Researcher: How does a nanobody grip a site where a greasy strand with hydrogen-bonding backbone lies beside a helix bearing both aromatic and charged side chains? The target is a DUF952 domain-containing protein.

Target sequence: MSIILHIARRQDWEASVPYGYYEPDSLDTDGFIHCSTIGQTVDIANQFYANQQDLVLLCIDKYQTEAEVKYEVPACAGDEWAGSLFPRIYGPLNLSAVVLVVEFVPGEDGMFKLPAEIGWLIASLN

Starting nanobody: QVQLQESGGGLVEAGGSLRLSCLGSGLSSSITMEGWFRQAPGKEREFVASIYTSGGTTNYADSVKGRFTISRDNAKNTVYLQMSSLKPEDTAVYYCAGVDSTPRVVWGQGTQVTVSS

Modelled complex:
Amino acid sequence: MSIILHIARRQDWEASVPYGYYEPDSLDTDGFIHCSTIGQTVDIANQFYANQQDLVLLCIDKYQTEAEVKYEVPACAGDEWAGSLFPRIYGPLNLSAVVLVVEFVPGEDGMFKLPAEIGWLIASLN
Amino acid sequence: QVQLQESGGGLVEAGGSLRLSCLGSGLSSSITMEGWFRQAPGKEREFVASIYTSGGTTNYADSVKGRFTISRDNAKNTVYLQMSSLKPEDTAVYYCAGVDSTPRVVWGQGTQVTVSS
């Protein structure tokens, strides 16, 4: 599967557009951009992004990234993700690797659900 | 600014056929992928079919494979959804969508399809 997802603040994404590269604070603090697989993203959003508004999903073709993508177990020992591999981008994200940007907002119950647009990407992978 | 306008919706009997059209205008030549989604009452919007502008590769949701065909007429800047063997569960508002150069989704306003039993 070539698509990996990144949950971004809309304003951070929009600020990156004129420069052609997305460089979130995690590059400075952690050394990489935090990503997830399509199957991981909703659970991550509900655990760590609850009640946050104005989020977008960056849908990234990992074979088009200039920076290296590694799948690694998170350093934080959350028991529910022990042993799970998460994609990480080790450097600035070239925007040419972003194939889709989707609104990512919680529903009326406060829970995130996978946006319908991701069905596009899932269908394309088959 | 890209604008998408659907047409061709209506009432049709189960087992019947209907063709939806999506006319693009504005900077629609910058669209890289186009598709159809639908939303039935009380349900979330779901993917139906897509077509890449380059190469014409098509993809379908499992629920419509073999019954629906997406196609594109580049000269008319129009995407079609040919629906056959329609079922009452196909009743929904159908939305045309496209991925623009930013790459964000542009939505049409939707067209109602009602399949009577």
């Amino acid at each position: 599967m070539s698509i990996i997802l990144h949950i971004a603040r809309r304003q951070d994404w929009e600020a990156s557009v004129p420069y052609g590269y997305y460089e979130p604070d995690s590059l400075d603090t952690d050394g990489f951009i935090h990503c997830s697989t399509i199957g991981q993203t909703v659970d991550i959003a509900n655990q760590f992004y609850a009640n946050q508004q104005d989020l977008v999903l960056l849908c990234i073709d990992k074979y088009q990234t200039e920076a290296e993508v590694k799948y690694e177990v998170p350093a934080c020992a959350g028991d529910e993700w022990a042993g799970s591999l998460f994609p990480r981008i080790y450097g600035p994200l070239n925007l040419s690797a972003v194939v889709l940007v989707v609104e990512f907002v919680p529903g009326e119950d406060g829970m995130f659900k996978l946006p319908a647009e991701i069905g596009w990407l899932i269908a394309s992978l088959n | 600014q890209v604008q998408l306008q659907e047409s061709g919706g209506g009432l049709v009997e189960a087992g019947g056929s209907l063709r939806l059209s999506c006319l693009g205008s504005g900077l629609s030549s910058s669209i890289t992928m186009e598709g159809w989604f639908r939303q039935a009452p009380g349900k979330e919007r779901e993917f139906v079919a897509s077509i890449y502008t380059s190469g014409g590769t098509t993809n379908y949701a499992d629920s419509v494979k073999g019954r629906f065909t997406i196609s594109r007429d580049n000269a008319k800047n129009t995407v079609y959804l040919q629906m056959s063997s329609l079922k009452p569960e196909d009743t929904a508002v159908y939305y045309c969508a496209g991925v623009d150069s930013t790459p964000r989704v542009v939505w049409g306003q939707g067209t109602q399809v009602t399949v009577s039993s």

Modeller: All structures and outcomes here are computed predictions, with no laboratory measurement behind them. Numbering runs sequentially along each chain, without an antibody scheme. Initially, the binder's CDR3 lies along the target strand from Val99 to Val101, while framework and CDR residues surround the target's helical Trp120.

Researcher: Binder Ala97 rests against target Trp120, and Gly98 grazes it. Does A97L/G98S make the binder stickier?

Modeller: No, it is predicted to be far less sticky. No reliable pose emerges, so the reason is uncertain, though leucine may crowd the tryptophan. The starting design remains the baseline.

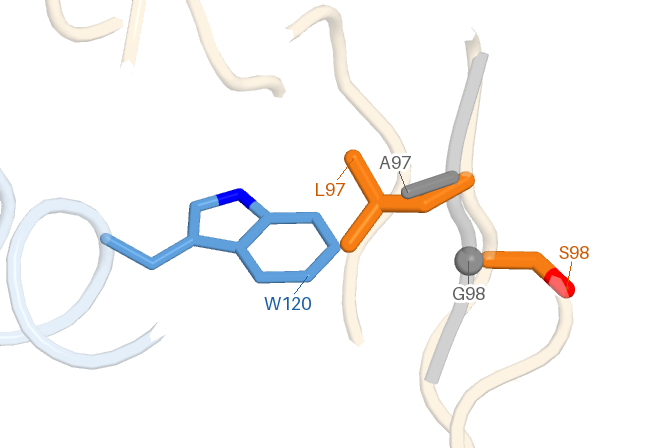
A97L/G98S overlaid on the earlier pose near target Trp120, with old side chains gray, new ones orange and target residues blue. The close-ups each come from a single predicted structure, whose polar contacts are dashed; the text follows the consensus of the predictions, so the two can differ.

Researcher: Binder Met33, in CDR1, contacts target Trp120, and binder Val99 contacts target Leu100 and Trp120. True or false: with M33R/V99L, it no longer binds as well as the baseline.

Modeller: False; predicted binding improves, and both swaps carry forward. Arg33 still lies against target Trp120, Leu99 only brushes target Val99, Leu100 and Trp120, and binder Arg104 gains a salt bridge to target Glu103. That charge pairing may help, but neither swap can be credited alone.

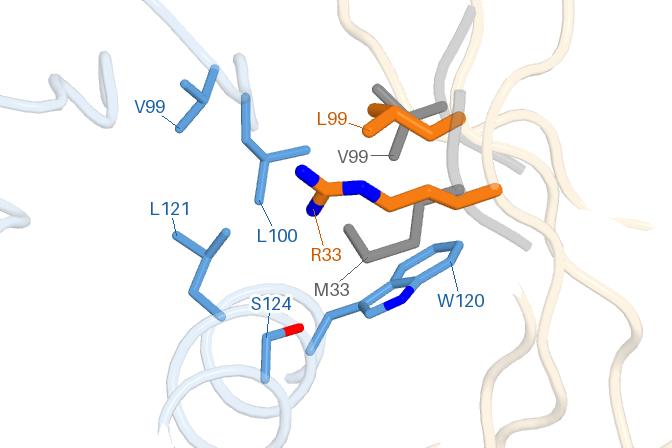
M33R/V99L beside target Val99, Leu100 and Trp120.

Researcher: In CDR3, Thr102 skims target Trp13 and Val101. Pro103 covers the target strand, with a backbone hydrogen bond to its Val101. True or false: T102L/P103N would outperform the baseline.

Modeller: False, it is predicted to underperform badly. Leu102 reaches target Val17, while Asn103 keeps the backbone bond and adds a hydrogen bond to the backbone of target Val98. These reasonable-looking contacts do not explain the drop.

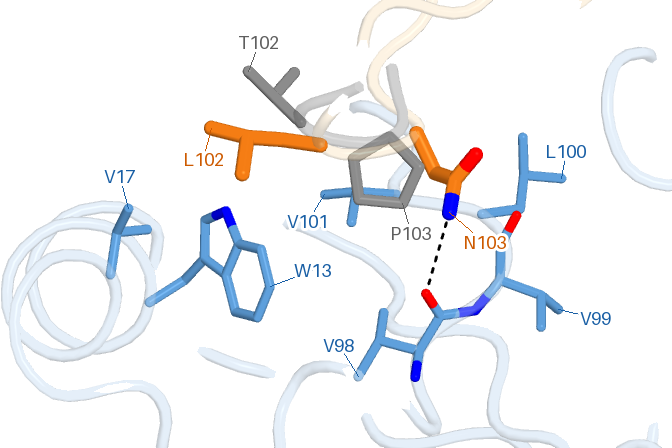
T102L/P103N with target Trp13, Val17 and Val98 through Val101.

Researcher: Binder Tyr52, in CDR2, grazes target Ser124, and Pro103 lies on the strand. Which way does Y52D/P103A shift affinity?

Modeller: Downward; predicted affinity drops. Asp52 has no lasting contact, and Ala103 keeps the backbone bond but stops packing against target Val101. Binder Arg104 loses target Val101 and Glu103, and binder Val105 loses target Glu117, suggesting a looser CDR3.

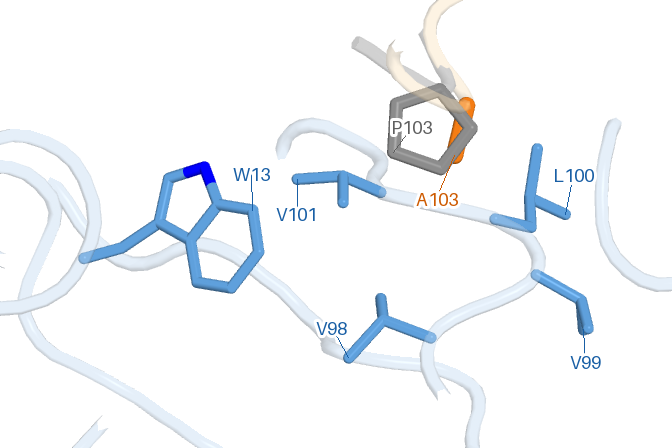
P103A with target Trp13 and Val98 through Val101.

Researcher: P103N/V105T changes that same proline along with binder Val105, which touches target Glu117 and Trp120. Is it likely to harm binding?

Modeller: No, a large benefit is predicted, and this becomes the baseline. Asn103 bonds to the backbones of target Val98 and Val101. Thr105, shaped like valine but with a hydroxyl, keeps the packing and hydrogen-bonds to target Trp120. Binder Arg33 now bonds to that tryptophan's backbone, and binder Phe47 and Asn59 shift onto target Ile122. Since Asn103 also appears in a losing pair, the gain probably depends on its company.

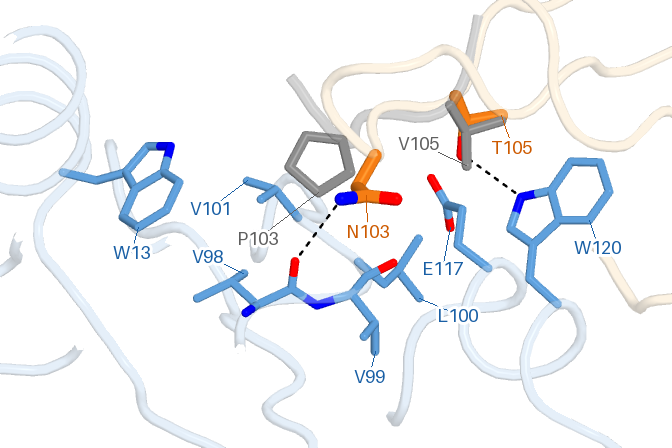
P103N/V105T with target Val98 through Val101, Glu117 and Trp120.

Researcher: Binder Arg33 now holds target Trp120 through packing and a hydrogen bond, while Thr102 skims target Val101. What happens with R33G/T102S?

Modeller: Binding is expected to deteriorate sharply. Gly33 hardly reaches target Trp120, binder Thr105 loses its bond to it, and Ser102 meets target Trp13. Removing the long side chain probably leaves the tryptophan poorly enclosed.

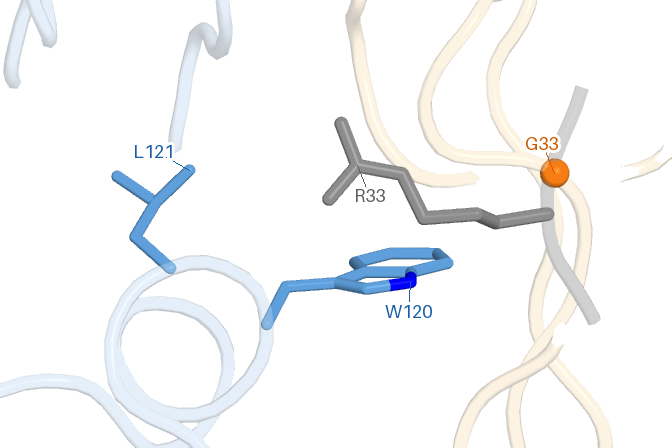
R33G near target Trp120 and Leu121.

Researcher: Does R33F/N103S make the binder stickier? It replaces the arginine on target Trp120 and the asparagine bonded to target Val98 and Val101.

Modeller: No, much less sticky in the prediction, and the pose changes. Phe33 lands on the target strand and Ser103 on target Arg10. Altering both anchor points together may undo the earlier arrangement.

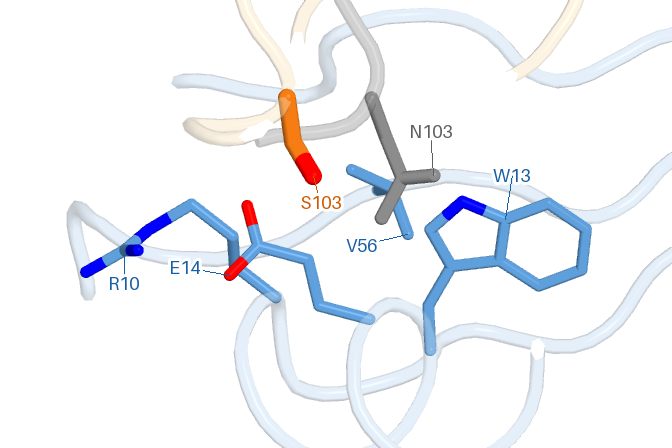
N103S with the old binder overlaid on the new pose, near target Arg10, Trp13, Glu14 and Val56.

Researcher: Binder Thr32 has no persistent target contact, while Arg33 holds target Trp120. True or false: T32Y/R33M would outperform the baseline.

Modeller: False, the two are predicted to tie, so the baseline stays. Tyr32 brushes target Val99, and Met33 packs against target Trp120 without the backbone bond. A long, flexible side chain may matter more here than charge.

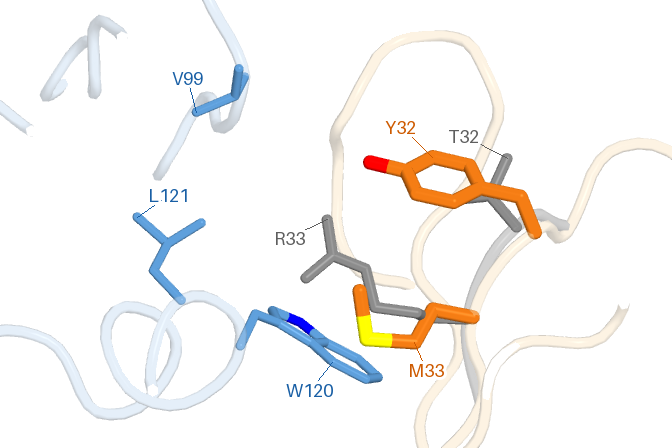
T32Y/R33M beside target Val99, Trp120 and Leu121.

Researcher: Binder Gly35 lightly touches target Trp120, as Thr102 does target Val101. In which direction does G35D/T102N move affinity?

Modeller: Steeply downward, by prediction. There is no dependable pose to inspect, but aspartate may force bulk and charge into a tight space beside the aromatic ring.

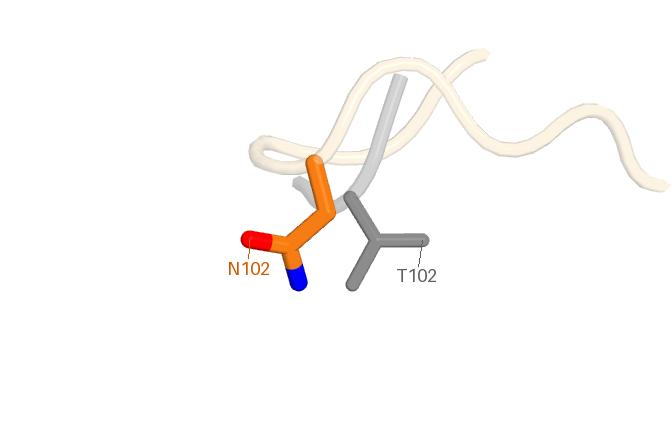
T102N overlaid on the earlier pose, with no target residue near enough to draw.

Researcher: Binder Ser50, in CDR2, sits against target Trp120, and Asn103 bonds to target Val98 and Val101. Is S50D/N103T likely to be harmful?

Modeller: Yes, it is predicted to be very harmful. Asp50 still contacts the tryptophan, and Thr103 keeps the strand contacts but loses the bond to target Val98. That loss, the cost of burying a carboxylate, or both could be responsible.

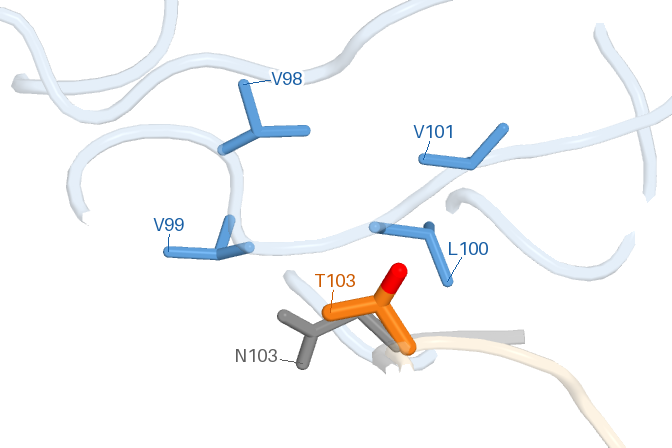
N103T alongside target Val98 through Val101.

Researcher: Binder Ser50 and Ala97 both press against target Trp120. What happens to binding with S50G/A97I?

Modeller: Modelled binding deteriorates greatly. Ile97 contacts the tryptophan, but Gly50 scarcely does. Among other shifts, binder Arg33 loses its backbone bond and binder Glu44 stops packing against target Lys113. As in the opening round, extra bulk at binder position 97 may spoil the fit.

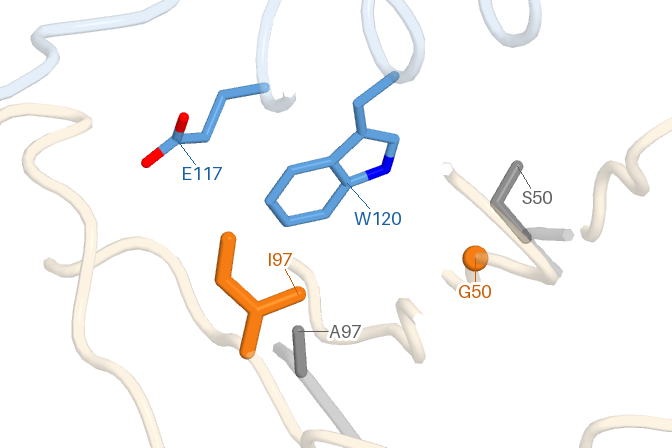
S50G/A97I near target Glu117 and Trp120.

Researcher: Binder Leu99 now lies against target Trp120, and Asn103 follows the strand. Does L99S/N103Y make the binder stickier?

Modeller: No, it is expected to be far less sticky, and no trustworthy pose appears. Serine offers less nonpolar surface and tyrosine may be too bulky for the strand, but both ideas are conjecture.

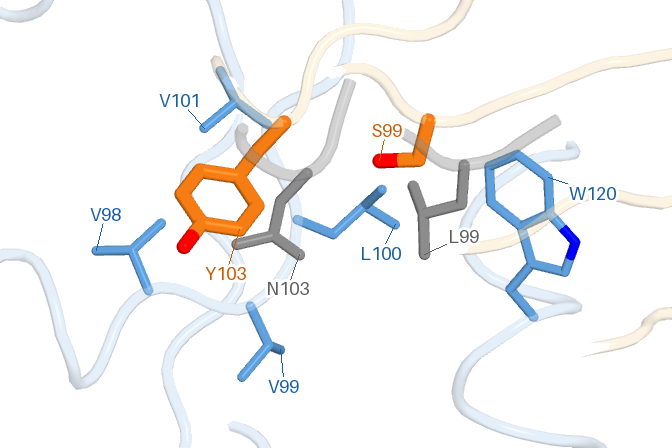
L99S/N103Y with target Val98 through Val101 and Trp120.

Researcher: Binder Glu34 grazes target Trp120, which Leu99 contacts more fully. True or false: with E34L/L99Y, the binder no longer binds as well as the baseline.

Modeller: True, it is predicted to bind less well. Leu34 still only grazes the tryptophan, while Tyr99 meets target Leu100 and Trp120 and bonds to the backbone of target Val99. The added contacts leave the decline unexplained.

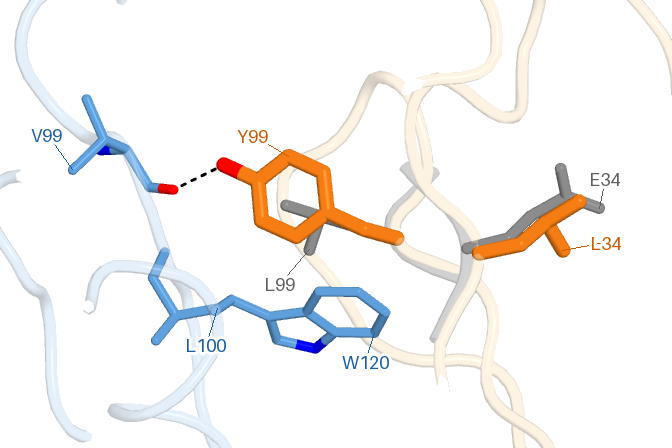
E34L/L99Y beside target Val99, Leu100 and Trp120.

Researcher: Binder Ser50 and Leu99 both border target Trp120. True or false: S50A/L99V would beat the baseline.

Modeller: False, the prediction is a tie, and neither swap is kept. Both new residues touch the tryptophan, and binder Val99 adds target Leu100. Binder Arg33 moves its bond to the backbone of target Val99, and Thr105 loses its packing against target Trp120. These conservative swaps seem tolerable together.

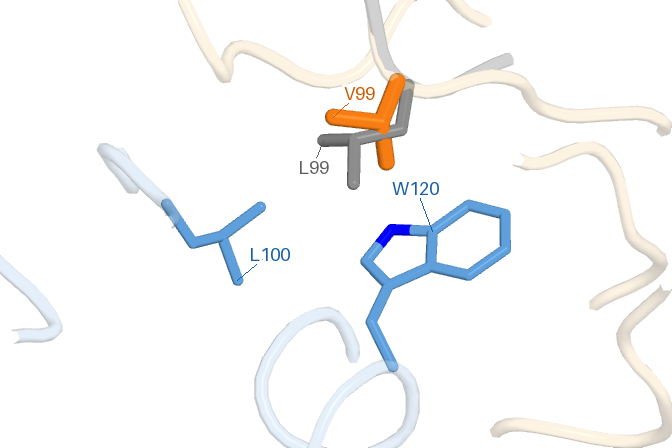
L99V near target Leu100 and Trp120.

Researcher: Binder Asn59 touches target Ile122, and Arg104 touches target Val101. Is N59V/R104M likely to hurt binding?

Modeller: No, it is predicted to be neutral, leaving the baseline unchanged. Val59 skims target Ile122 and Ala123, while Met104 rests against target Trp13 and Val101. Nonpolar contact may be enough at binder position 104, or gains and losses may cancel.

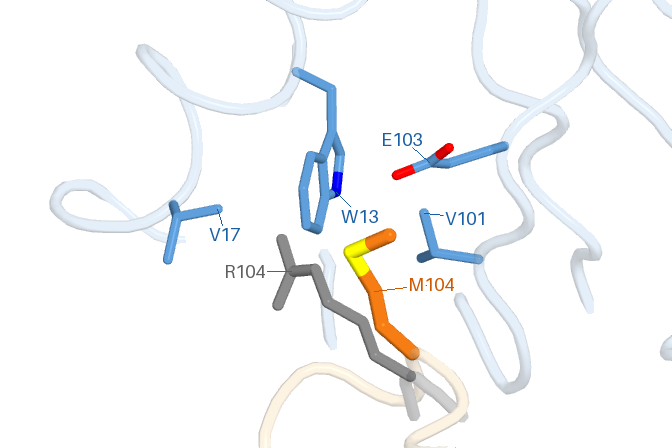
R104M with target Trp13, Val17, Val101 and Glu103.

Researcher: Which design is best overall?

Modeller: The one carrying M33R/V99L/P103N/V105T, which has a confidently modelled interface and far better predicted binding than the start.

Its sequence: QVQLQESGGGLVEAGGSLRLSCLGSGLSSSITREGWFRQAPGKEREFVASIYTSGGTTNYADSVKGRFTISRDNAKNTVYLQMSSLKPEDTAVYYCAGLDSTNRTVWGQGTQVTVSS

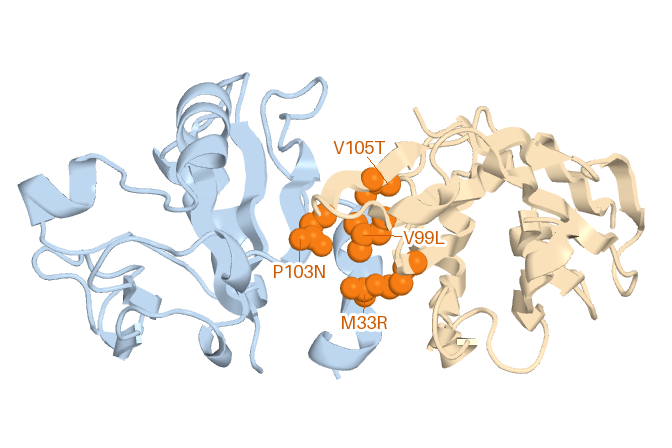
The final complex, with the target pale blue, the binder pale orange and the side chains changed by M33R/V99L/P103N/V105T as orange spheres.

Researcher: What does this target want from a binder?

Modeller: The predictions favor a snug enclosure for target Trp120 combined with hydrogen bonds along the neighboring strand. Around the tryptophan, that means a long, flexible arginine or methionine at binder position 33, small uncharged residues at 35, 50 and 97, leucine or valine at 99, and threonine at 105. Paired with that threonine, binder Asn103 suits the backbone of target Val98 and Val101. The binder's framework residues Phe37, Arg45, Phe47 and Trp107 cover the helix, and its Glu44 pairs with target Lys113, though none of these is varied.

The predictions disfavor binders with bulk at 97, aspartate at 35 or 50, glycine or phenylalanine at 33, or serine, threonine or tyrosine replacing Asn103. Every round changes two residues, so these preferences for individual positions remain inferences.